# A nanobody against a Fusobacterium Crp/Fnr family regulator

The target is a Crp/Fnr family transcriptional regulator from Fusobacterium.

Target sequence: MKEKIEFLKRLPLFFNLNDEEILKVLKFFNGYEKKFSKNNFVFEIGKPIDKIGIILSGEINIIKEDYWGNRNILNKFVKGNIFGEVFAISKSLPLNIAVETSCETTILFLDFSNFSLNSTCIDIEINKFLSNIFAISLKKNILLTEKIEHITKKSIREKILSYLSTMALKKNSNNFDIPFDRQELADYLSVERSALSRELSSMKKDGIIDYKKNNFILHK

Starting nanobody, numbered sequentially along the chain: QVQLQESGGGLVQAGGSLRLSCAASGSSVSDLTVGWYRQAPGKQRELVAVIADGGTKYADSVKGRFTISRDNAKNTVYLQMDSLRPEDTAVYYCNAFSTRGDDGDYWGQGTQVTVSS

Modelled complex:
């Protein structure tokens, strides 16, 4: 209990709550931990998702199965992330969505099955928590919109420039580190790693950028 | 494999100020949740402040006196400690965990802060 609170208070989801308030939130949503082995389903296809998960350790994948049974990873979440909030709060049914562990994973679940956004007189602690979920959801939406902007460019060079421009603006600098290695950047931009590497080399030769590992320098 | 190096500790008179630095390597501080902890003699380690993408948090005992901040260009997190009190005397530790698929909690070696009355 004390160790769990010590971890939770490091998360933005609980930044404006003290230890007592965090305990009240956990009690209100019937919080409980569960451990999963590698490759276990946390949420199965065809079932409602009525809980929010907070990852205490390990990793999960959000998986969508298409009409022909092909499985695609939509998202990956790790220690400190939350998942399931979209369906648990909206009460929308997931369309062929599953959640699966990729390693030994411990998850704290909060039960939303009996919760309604139409409640009046919500305790301040619960309101703080819900406001934090709202802020996290808005942040996720912004990041998704940025990714869509980049991946919808027509050429690999345009995708790279779109991403690097966004990073330069966020950091207010033409010299910055990015949070991706080459494979991760290729995945993020929806391009092949080899094609990404060739284009980066061409852009460097053209004098548009310079780079070393994760560091990028943009030239005018 | 994140490594953390604290600096900036020392002896200071009550009412004075210090700035602690936590320099990170092996990952960008923008991908880390970074916290400052302290441990006074005979006491358990306690959280002082945290910075993450979603904001900051402070222990009640330091609110209004301490400020945590991040400099992405230097890959460093700072703890500005103002209006120091003898009760703030402790070893201060930097801690981080990654939001990029790593289960590790990473700790620095600690830096001593001593506040004389």
């Amino acid at each position: 209990m004390k160790e769990k609170i010590e971890f939770l208070k490091r998360l933005p989801l609980f930044f404006n709550l003290n230890d007592e308030e965090i305990l009240k939130v956990l009690k209100f949503f019937n919080g409980y931990e569960k451990k999963f082995s590698k490759n276990n389903f946390v949420f199965e296809i065809g079932k409602p998702i009525d809980k929010i998960g907070i990852i205490l350790s390990g990793e999960i994948n959000i998986i969508k199965e298409d009409y022909w049974g092909n499985r695609n990873i939509l998202n990956k979440f790790v220690k400190g992330n939350i998942f399931g909030e979209v369906f648990a709060i909206s009460k929308s049914l997931p369309l062929n969505i599953a959640v699966e562990t990729s390693c030994e994973t411990t998850i704290l679940f909060l039960d939303f099955s009996n919760f309604s956004l139409n409640s009046t007189c919500i305790d301040i602690e619960i309101n703080k928590f819900l406001s934090n979920i709202f802020a996290i959801s808005l942040k996720k939406n912004i990041l998704l919109t940025e990714k869509i902007e980049h991946i919808t460019k027509k050429s690999i060079r345009e995708k790279i420039l779109s991403y690097l421009s966004t990073m330069a603006l966020k950091k207010n600098s033409n010299n910055f580190d990015i949070p991706f290695d080459r494979q991760e950047l290729a995945d993020y931009l929806s391009v092949e790693r080899s094609a990404l590497s060739r284009e980066l080399s061409s852009m460097k030769k053209d004098g548009i950028i310079d780079y070393k590992k994760n560091n990028f320098i943009l030239h005018k | 494999q994140v490594q953390l190096q604290e600096s900036g500790g020392g002896l200071v008179q009550a009412g004075g100020s210090l700035r602690l630095s936590c320099a990170a390597s092996g990952s960008s501080v923008s991908d880390l949740t970074v916290g400052w902890y302290r441990q006074a003699p005979g006491k358990q380690r306690e959280l002082v402040a945290v910075i993450a993408d979603g904001g900051t948090k402070y222990a009640d005992s330091v609110k209004g006196r301490f400020t945590i901040s991040r400099d992405n260009a230097k890959n460093t997190v700072y703890l500005q400690m103002d209006s120091l009190r003898p009760e703030d005397t402790a070893v201060y530790y930097c801690n981080a965990f990654s939001t990029r698929g790593d289960d590790g909690d990473y700790w620095g070696q600690g830096t001593q802060v001593t506040v004389s009355s």

Every structure and outcome here is a computed prediction, with no experiment to confirm it.

## 1. D102G

D102, in the binder's CDR3, has no steady contact with the target. If it became glycine, would binding suffer?

No, predicted binding actually improves, and this mutant becomes the current lead. G102 only brushes the target's K79, and the binder's D31 stops resting on target P179. The contacts do not explain the gain, though glycine may let the loop settle more comfortably.

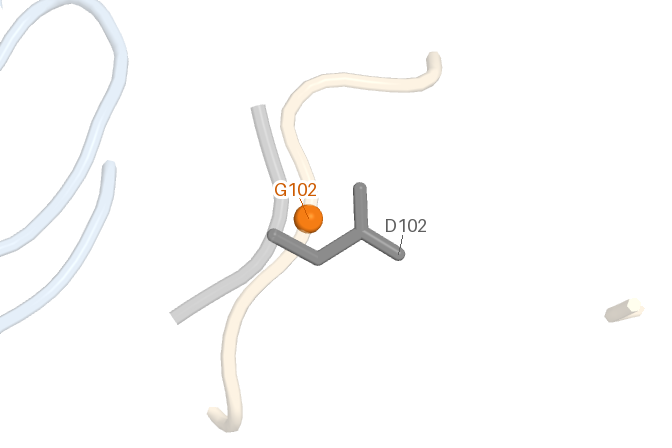
D102G is shown with no target residue near enough to draw, in the close-up colours of gray for the old side chain, orange for the new and blue for the target. Dashes in these pictures mark polar contacts in a single prediction; the text counts only contacts that most of the models share.

## 2. T56I and S98N

The binder's T56, in CDR2, grazes target F15, while S98, in CDR3, grazes target K79. Do T56I and S98N together compromise binding relative to the current lead?

Yes, they are predicted to, and both are dropped. I56 still only grazes F15, so its extra hydrocarbon finds little to cover, and N98 has no steady contact. We cannot tell which mutation is responsible.

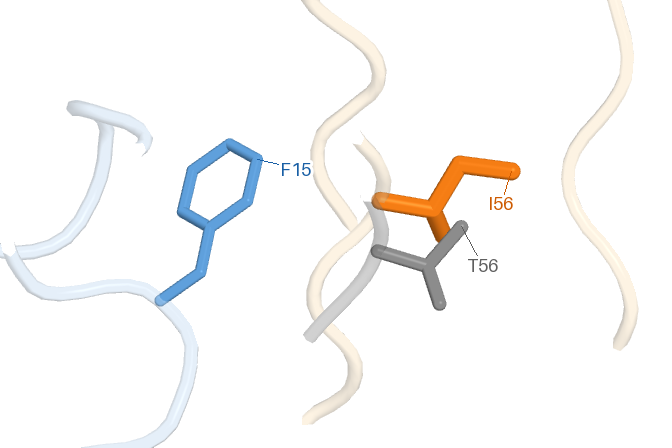
T56I is shown beside the target's F15.

## 3. G55R

G55, in the binder's CDR2, lightly touches target F15. Is binding worse or better with arginine here?

Much worse, by the prediction, so glycine stays. Yet R55 lies against F15 and hydrogen bonds to the target's N132 and the backbone of P12. These contacts do not account for the loss. Perhaps fitting a long, charged side chain into this loop costs more than they return.

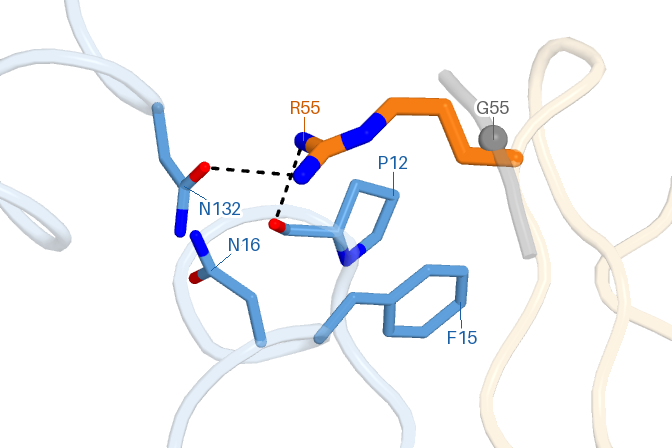
G55R is shown with target residues P12, F15, N16 and N132.

## 4. A52Y

The binder's A52, also in CDR2, sits against target P12 and F15. What would you expect A52Y to do to complex formation?

Complex formation is predicted to be strongly disfavoured, and the mutation is discarded. The mutant has no reliable binding pose, so we cannot read new contacts from it. A methyl group already reaches the target here, and a tyrosine ring probably has no room.

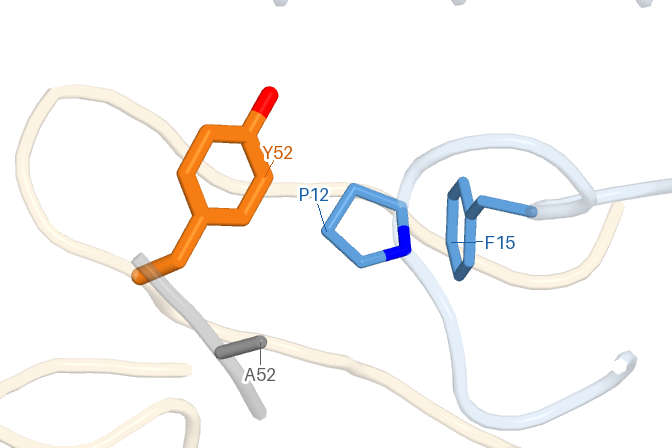
A52Y is shown with the target's P12 and F15.

## 5. R100I

R100, in the binder's CDR3, lies against target P179 and F180, hydrogen bonds to the P179 backbone and forms a salt bridge with E184. If it became isoleucine, would binding suffer?

Yes, predicted binding suffers badly, and the current lead stands. No dependable pose emerges. Isoleucine is shorter and branches close to the backbone, so it may fail to reach the surface that arginine covers, while offering nothing to replace the polar contacts.

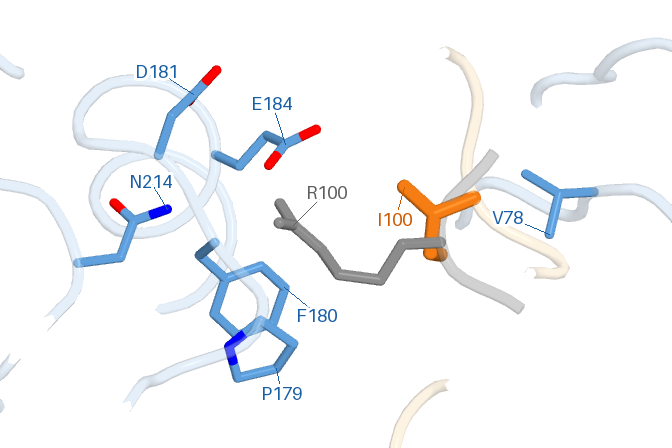
R100I is overlaid on the earlier design's pose, near target P179, F180 and E184.

## 6. R100T

Take the same binder arginine, with its contacts to target P179, F180 and E184. Does R100T compromise binding relative to the current lead?

Yes, the predicted loss is large, and arginine is kept. Again the complex has no trustworthy pose. Threonine is polar where isoleucine is greasy, but both are short and branched, which suggests that reach and shape are the problem.

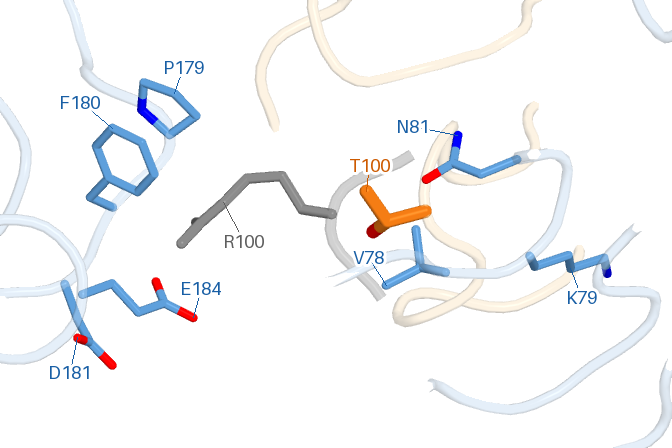
R100T is overlaid on the earlier design's pose, with target residues including K79, P179, F180 and E184.

## 7. K57N and G101T

The binder's K57, in CDR2, rests on target K9 and F15 and hydrogen bonds to the backbones of K9 and L17. G101, in CDR3, just brushes target V78. Is binding worse or better with K57N and G101T?

Better, as modelled, and both mutations join the current lead. N57 keeps the lysine's contacts and adds a hydrogen bond to the target's F14 backbone, while T101 still only brushes V78. In the framework, Y37 gains a hydrogen bond to target R10 and L47 engages target E6, although binder V50, A52 and F97 each lose some packing.

An amide can both donate and accept hydrogen bonds, which suits a stretch of exposed backbone, and it brings no positive charge toward the target's K9. That makes N57 a plausible contributor, but neither mutation is tested alone.

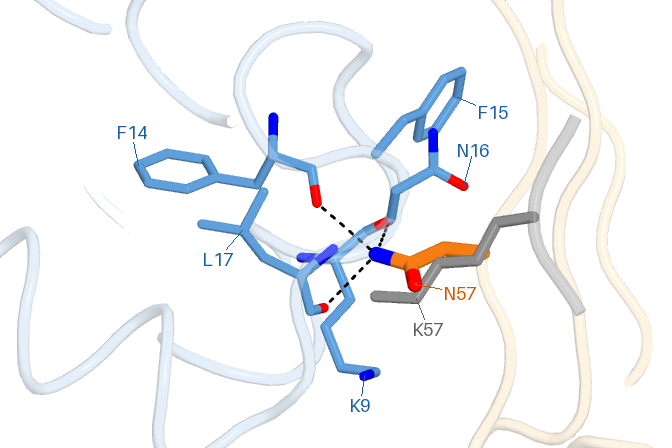
K57N is shown with target residues K9, F14, F15, N16 and L17.

## 8. F97L

F97, in the binder's CDR3, lies against target R10 and K79. What would you expect F97L to do to complex formation?

It is predicted to disfavour the complex, so phenylalanine stays. L97 hardly reaches R10 and no longer lies against K79. Binder D60 gains a salt bridge to target K9, but L47 loses its packing on target R10 and T99 its backbone hydrogen bond to target N81. A broad aromatic face probably suits these long, positively charged side chains better than a branched aliphatic group does.

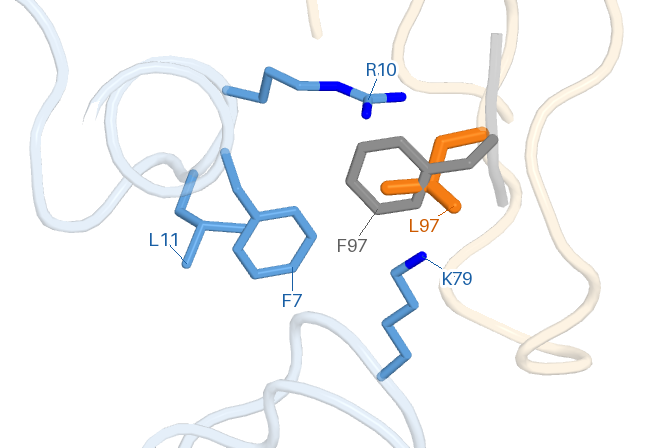
F97L is shown with the target's F7, R10, L11 and K79.

## 9. S30F and G55T

The binder's S30, in CDR1, makes glancing contact with target K171, as G55 does with target F15. If S30F and G55T were made together, would binding suffer?

No, predicted binding holds about steady, and the current lead is retained. F30 settles against target K170 and K171, T55 settles against F15, and binder S28 gains a hydrogen bond to K171. Meanwhile, framework L47 loses its contacts with target E6 and R10. Gains in the loops may be offset by losses in the framework, or the two mutations may cancel each other.

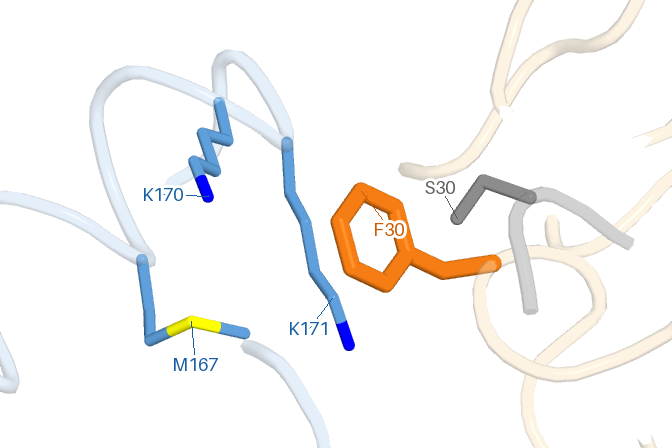
S30F is shown with target residues M167, K170 and K171.

## 10. D53N and G102D

In the current lead, CDR2's D53 lightly touches target P12, F15 and K139, and G102 lightly touches target V78 and K79. Do D53N and G102D compromise binding?

Yes, the prediction worsens, and neither is kept. N53 retains only a faint contact with K139, and D102 only one with V78. Binder D60 gains contacts with target K9 and D19, but F97 leaves target K79, and R100 loses its polar bonds to target P179 and E184.

G102D reverses the first mutant's gain, while D53N removes a negative charge near a target lysine. Either could contribute.

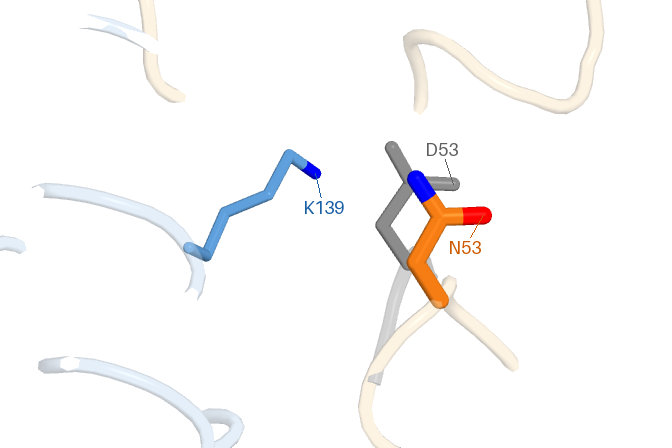
D53N is shown beside the target's K139.

## 11. R100W

The binder's R100 rests on target P179, hydrogen bonds to its backbone and pairs with E184. Is binding worse or better with tryptophan here?

Better, the prediction says, and this mutant becomes the current lead. W100 gives up the polar bonds and lies across target L143, P179 and F180. CDR1 also engages: the backbones of G26 and S27 hydrogen bond to target N214 and D177, respectively, and D31 forms a salt bridge with target K171. Binder T99 loses its backbone hydrogen bond to target N81.

So the salt bridge to E184 is dispensable. Arginine and tryptophan both reach far and end in a flat group, unlike isoleucine and threonine, and the indole ring probably covers this nonpolar patch best.

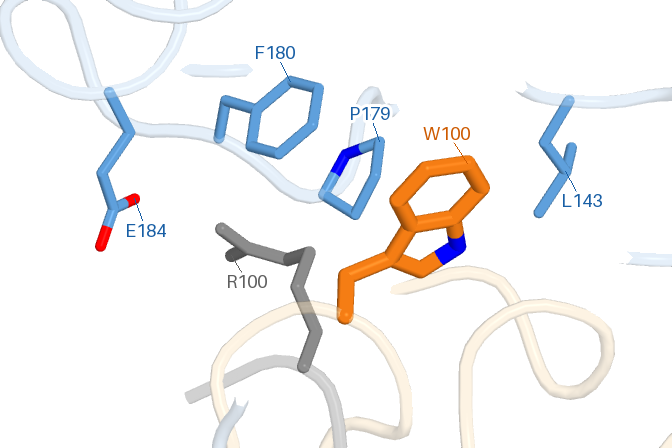
R100W is shown with target residues L143, P179, F180 and E184.

## 12. G55D and G102Y

The binder's G55 skims target F15, and its G102 skims target V78 and K79. What would you expect G55D and G102Y together to do to complex formation?

The complex is predicted to be strongly disfavoured, and both glycines stay. D55 lies against F15, while Y102 contacts target L11, K79, G80 and N81 and hydrogen bonds to the G80 backbone. However, the binder's G26 and S27 lose their hydrogen bonds, as does Y37.

The tyrosine may wedge the binder out of position, or the aspartate's charge may sit poorly against a nonpolar ring. This pair cannot separate those possibilities.

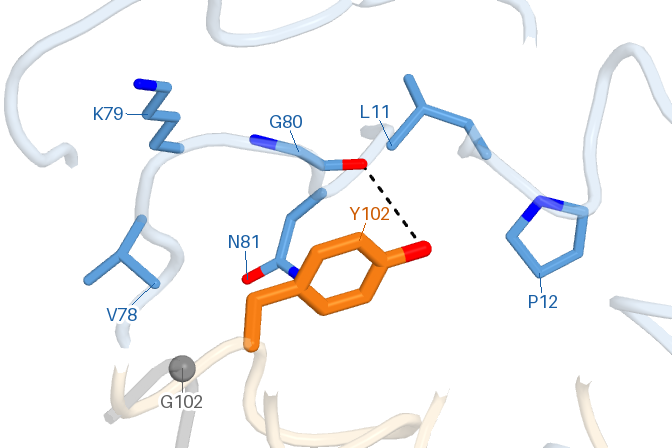
G102Y is shown with target residues L11, P12, V78, K79, G80 and N81.

## 13. S28P

S28, in the binder's CDR1, hydrogen bonds to target K171. If it became proline, would binding suffer?

Yes, predicted binding falls sharply, so serine is retained. P28 rests against K171 but has no hydroxyl to bond with it. The neighbouring G26 and S27 lose their backbone hydrogen bonds to target N214 and D177, and D31 comes off target P179. Proline restricts the backbone and probably bends this stretch of CDR1 out of its binding shape.

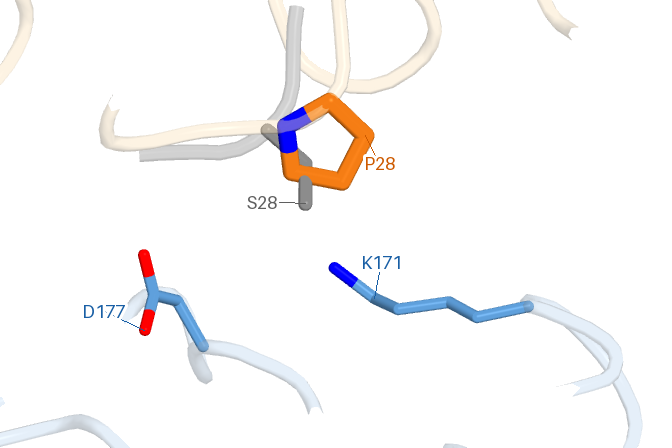
S28P is shown with the target's K171 and D177.

## 14. F97H

Return to the binder's F97, whose ring lies against target R10 and K79. Does F97H compromise binding relative to the current lead?

Yes, severely in the prediction, and the mutation is dropped. H97 hydrogen bonds to R10, but the whole pose shifts. Binder W100 picks up target P12 and I136, and T56 bonds to target N16, while CDR1 loses its bonds to target N214, D177 and K171.

Leucine is nonpolar and histidine is aromatic, yet neither replaces phenylalanine. The position seems to need both properties in a ring of sufficient size.

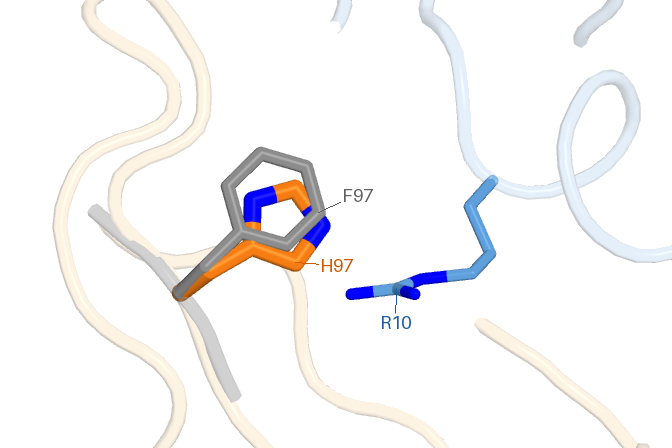
F97H is shown beside target R10, with the old binder overlaid on the new pose.

## 15. N95M

N95, at the base of the binder's CDR3, hydrogen bonds to target R10. Is binding worse or better with methionine here?

Neither: predicted binding is about the same, and the current lead keeps asparagine. M95 lies against R10 in place of the hydrogen bond, and binder F97 loses its packing on target K79. Arginine offers both a polar tip and a surface to rest on, so one kind of contact may substitute for the other.

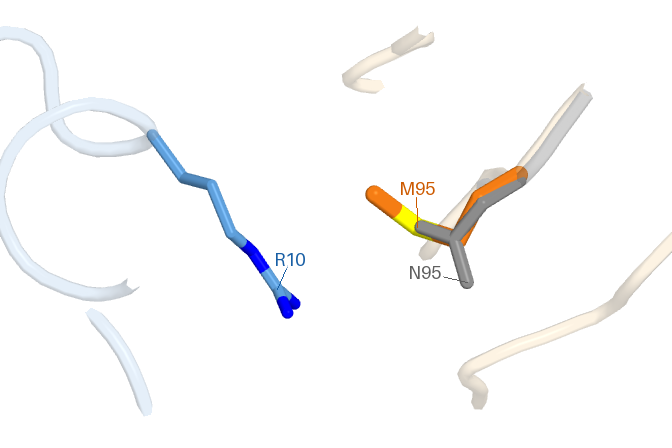
N95M is shown beside the target's R10.

## 16. A52S

In the current lead, the binder's A52 rests on target F15. What would you expect A52S to do to complex formation?

Complex formation is predicted to be disfavoured, so alanine stays. S52 still rests on F15, and the contacts alone do not explain the loss. A hydroxyl may pay for shedding water without finding a partner here. Together with the tyrosine mutant, this suggests a snug site for a small nonpolar group.

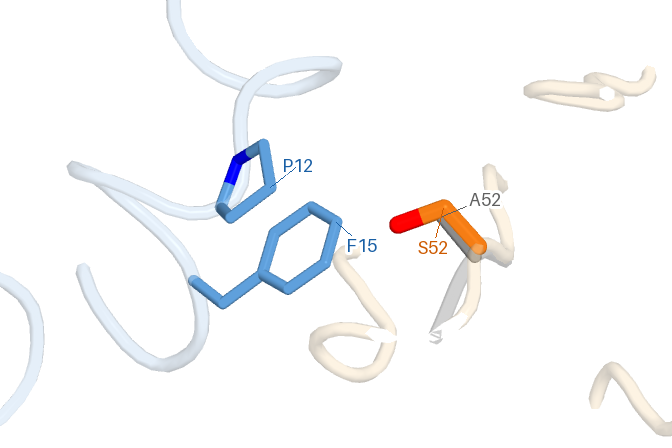
A52S is shown with the target's P12 and F15.

## What this target wants from a binder

The best design overall is mutant 11, which carries K57N, R100W, G101T and D102G. It is predicted to bind far better than the starting nanobody, with a confidently modelled interface.

Final sequence: QVQLQESGGGLVQAGGSLRLSCAASGSSVSDLTVGWYRQAPGKQRELVAVIADGGTNYADSVKGRFTISRDNAKNTVYLQMDSLRPEDTAVYYCNAFSTWTGDGDYWGQGTQVTVSS

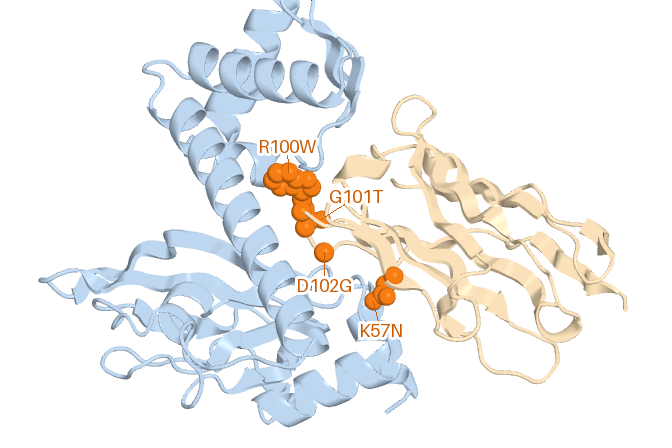
The final complex is shown with the target in pale blue, the binder in pale orange and the side chains that differ from the start as orange spheres.

In CDR3, the predictions favor a large, flat side chain at position 100, with tryptophan covering target L143, P179 and F180. They favor phenylalanine at 97, against target R10 and K79, and glycine at 102. The target's R10 also meets binder Y37, L47, V50, N95 and D105, the last forming salt bridges with both R10 and K79. Of those five, only position 95 is varied, and it accepts either asparagine or methionine.

In CDR2, they favor a small nonpolar residue at 52, against target F15. The best design also has N57 bonded to the target backbone at K9, F14 and L17, and D53 paired with target K139, though neither choice is tested alone. In CDR1, they favor a loop shape that lets the G26 and S27 backbones reach target N214 and D177 while S28 and D31 engage K171.

The predictions argue against short, branched residues at binder position 100, leucine or histidine at 97, bulk or a hydroxyl at 52, arginine at 55 and proline at 28. They also give little reason to add contacts for their own sake, since R55 and Y102 both touch more of the target and both belong to mutants predicted to bind much worse.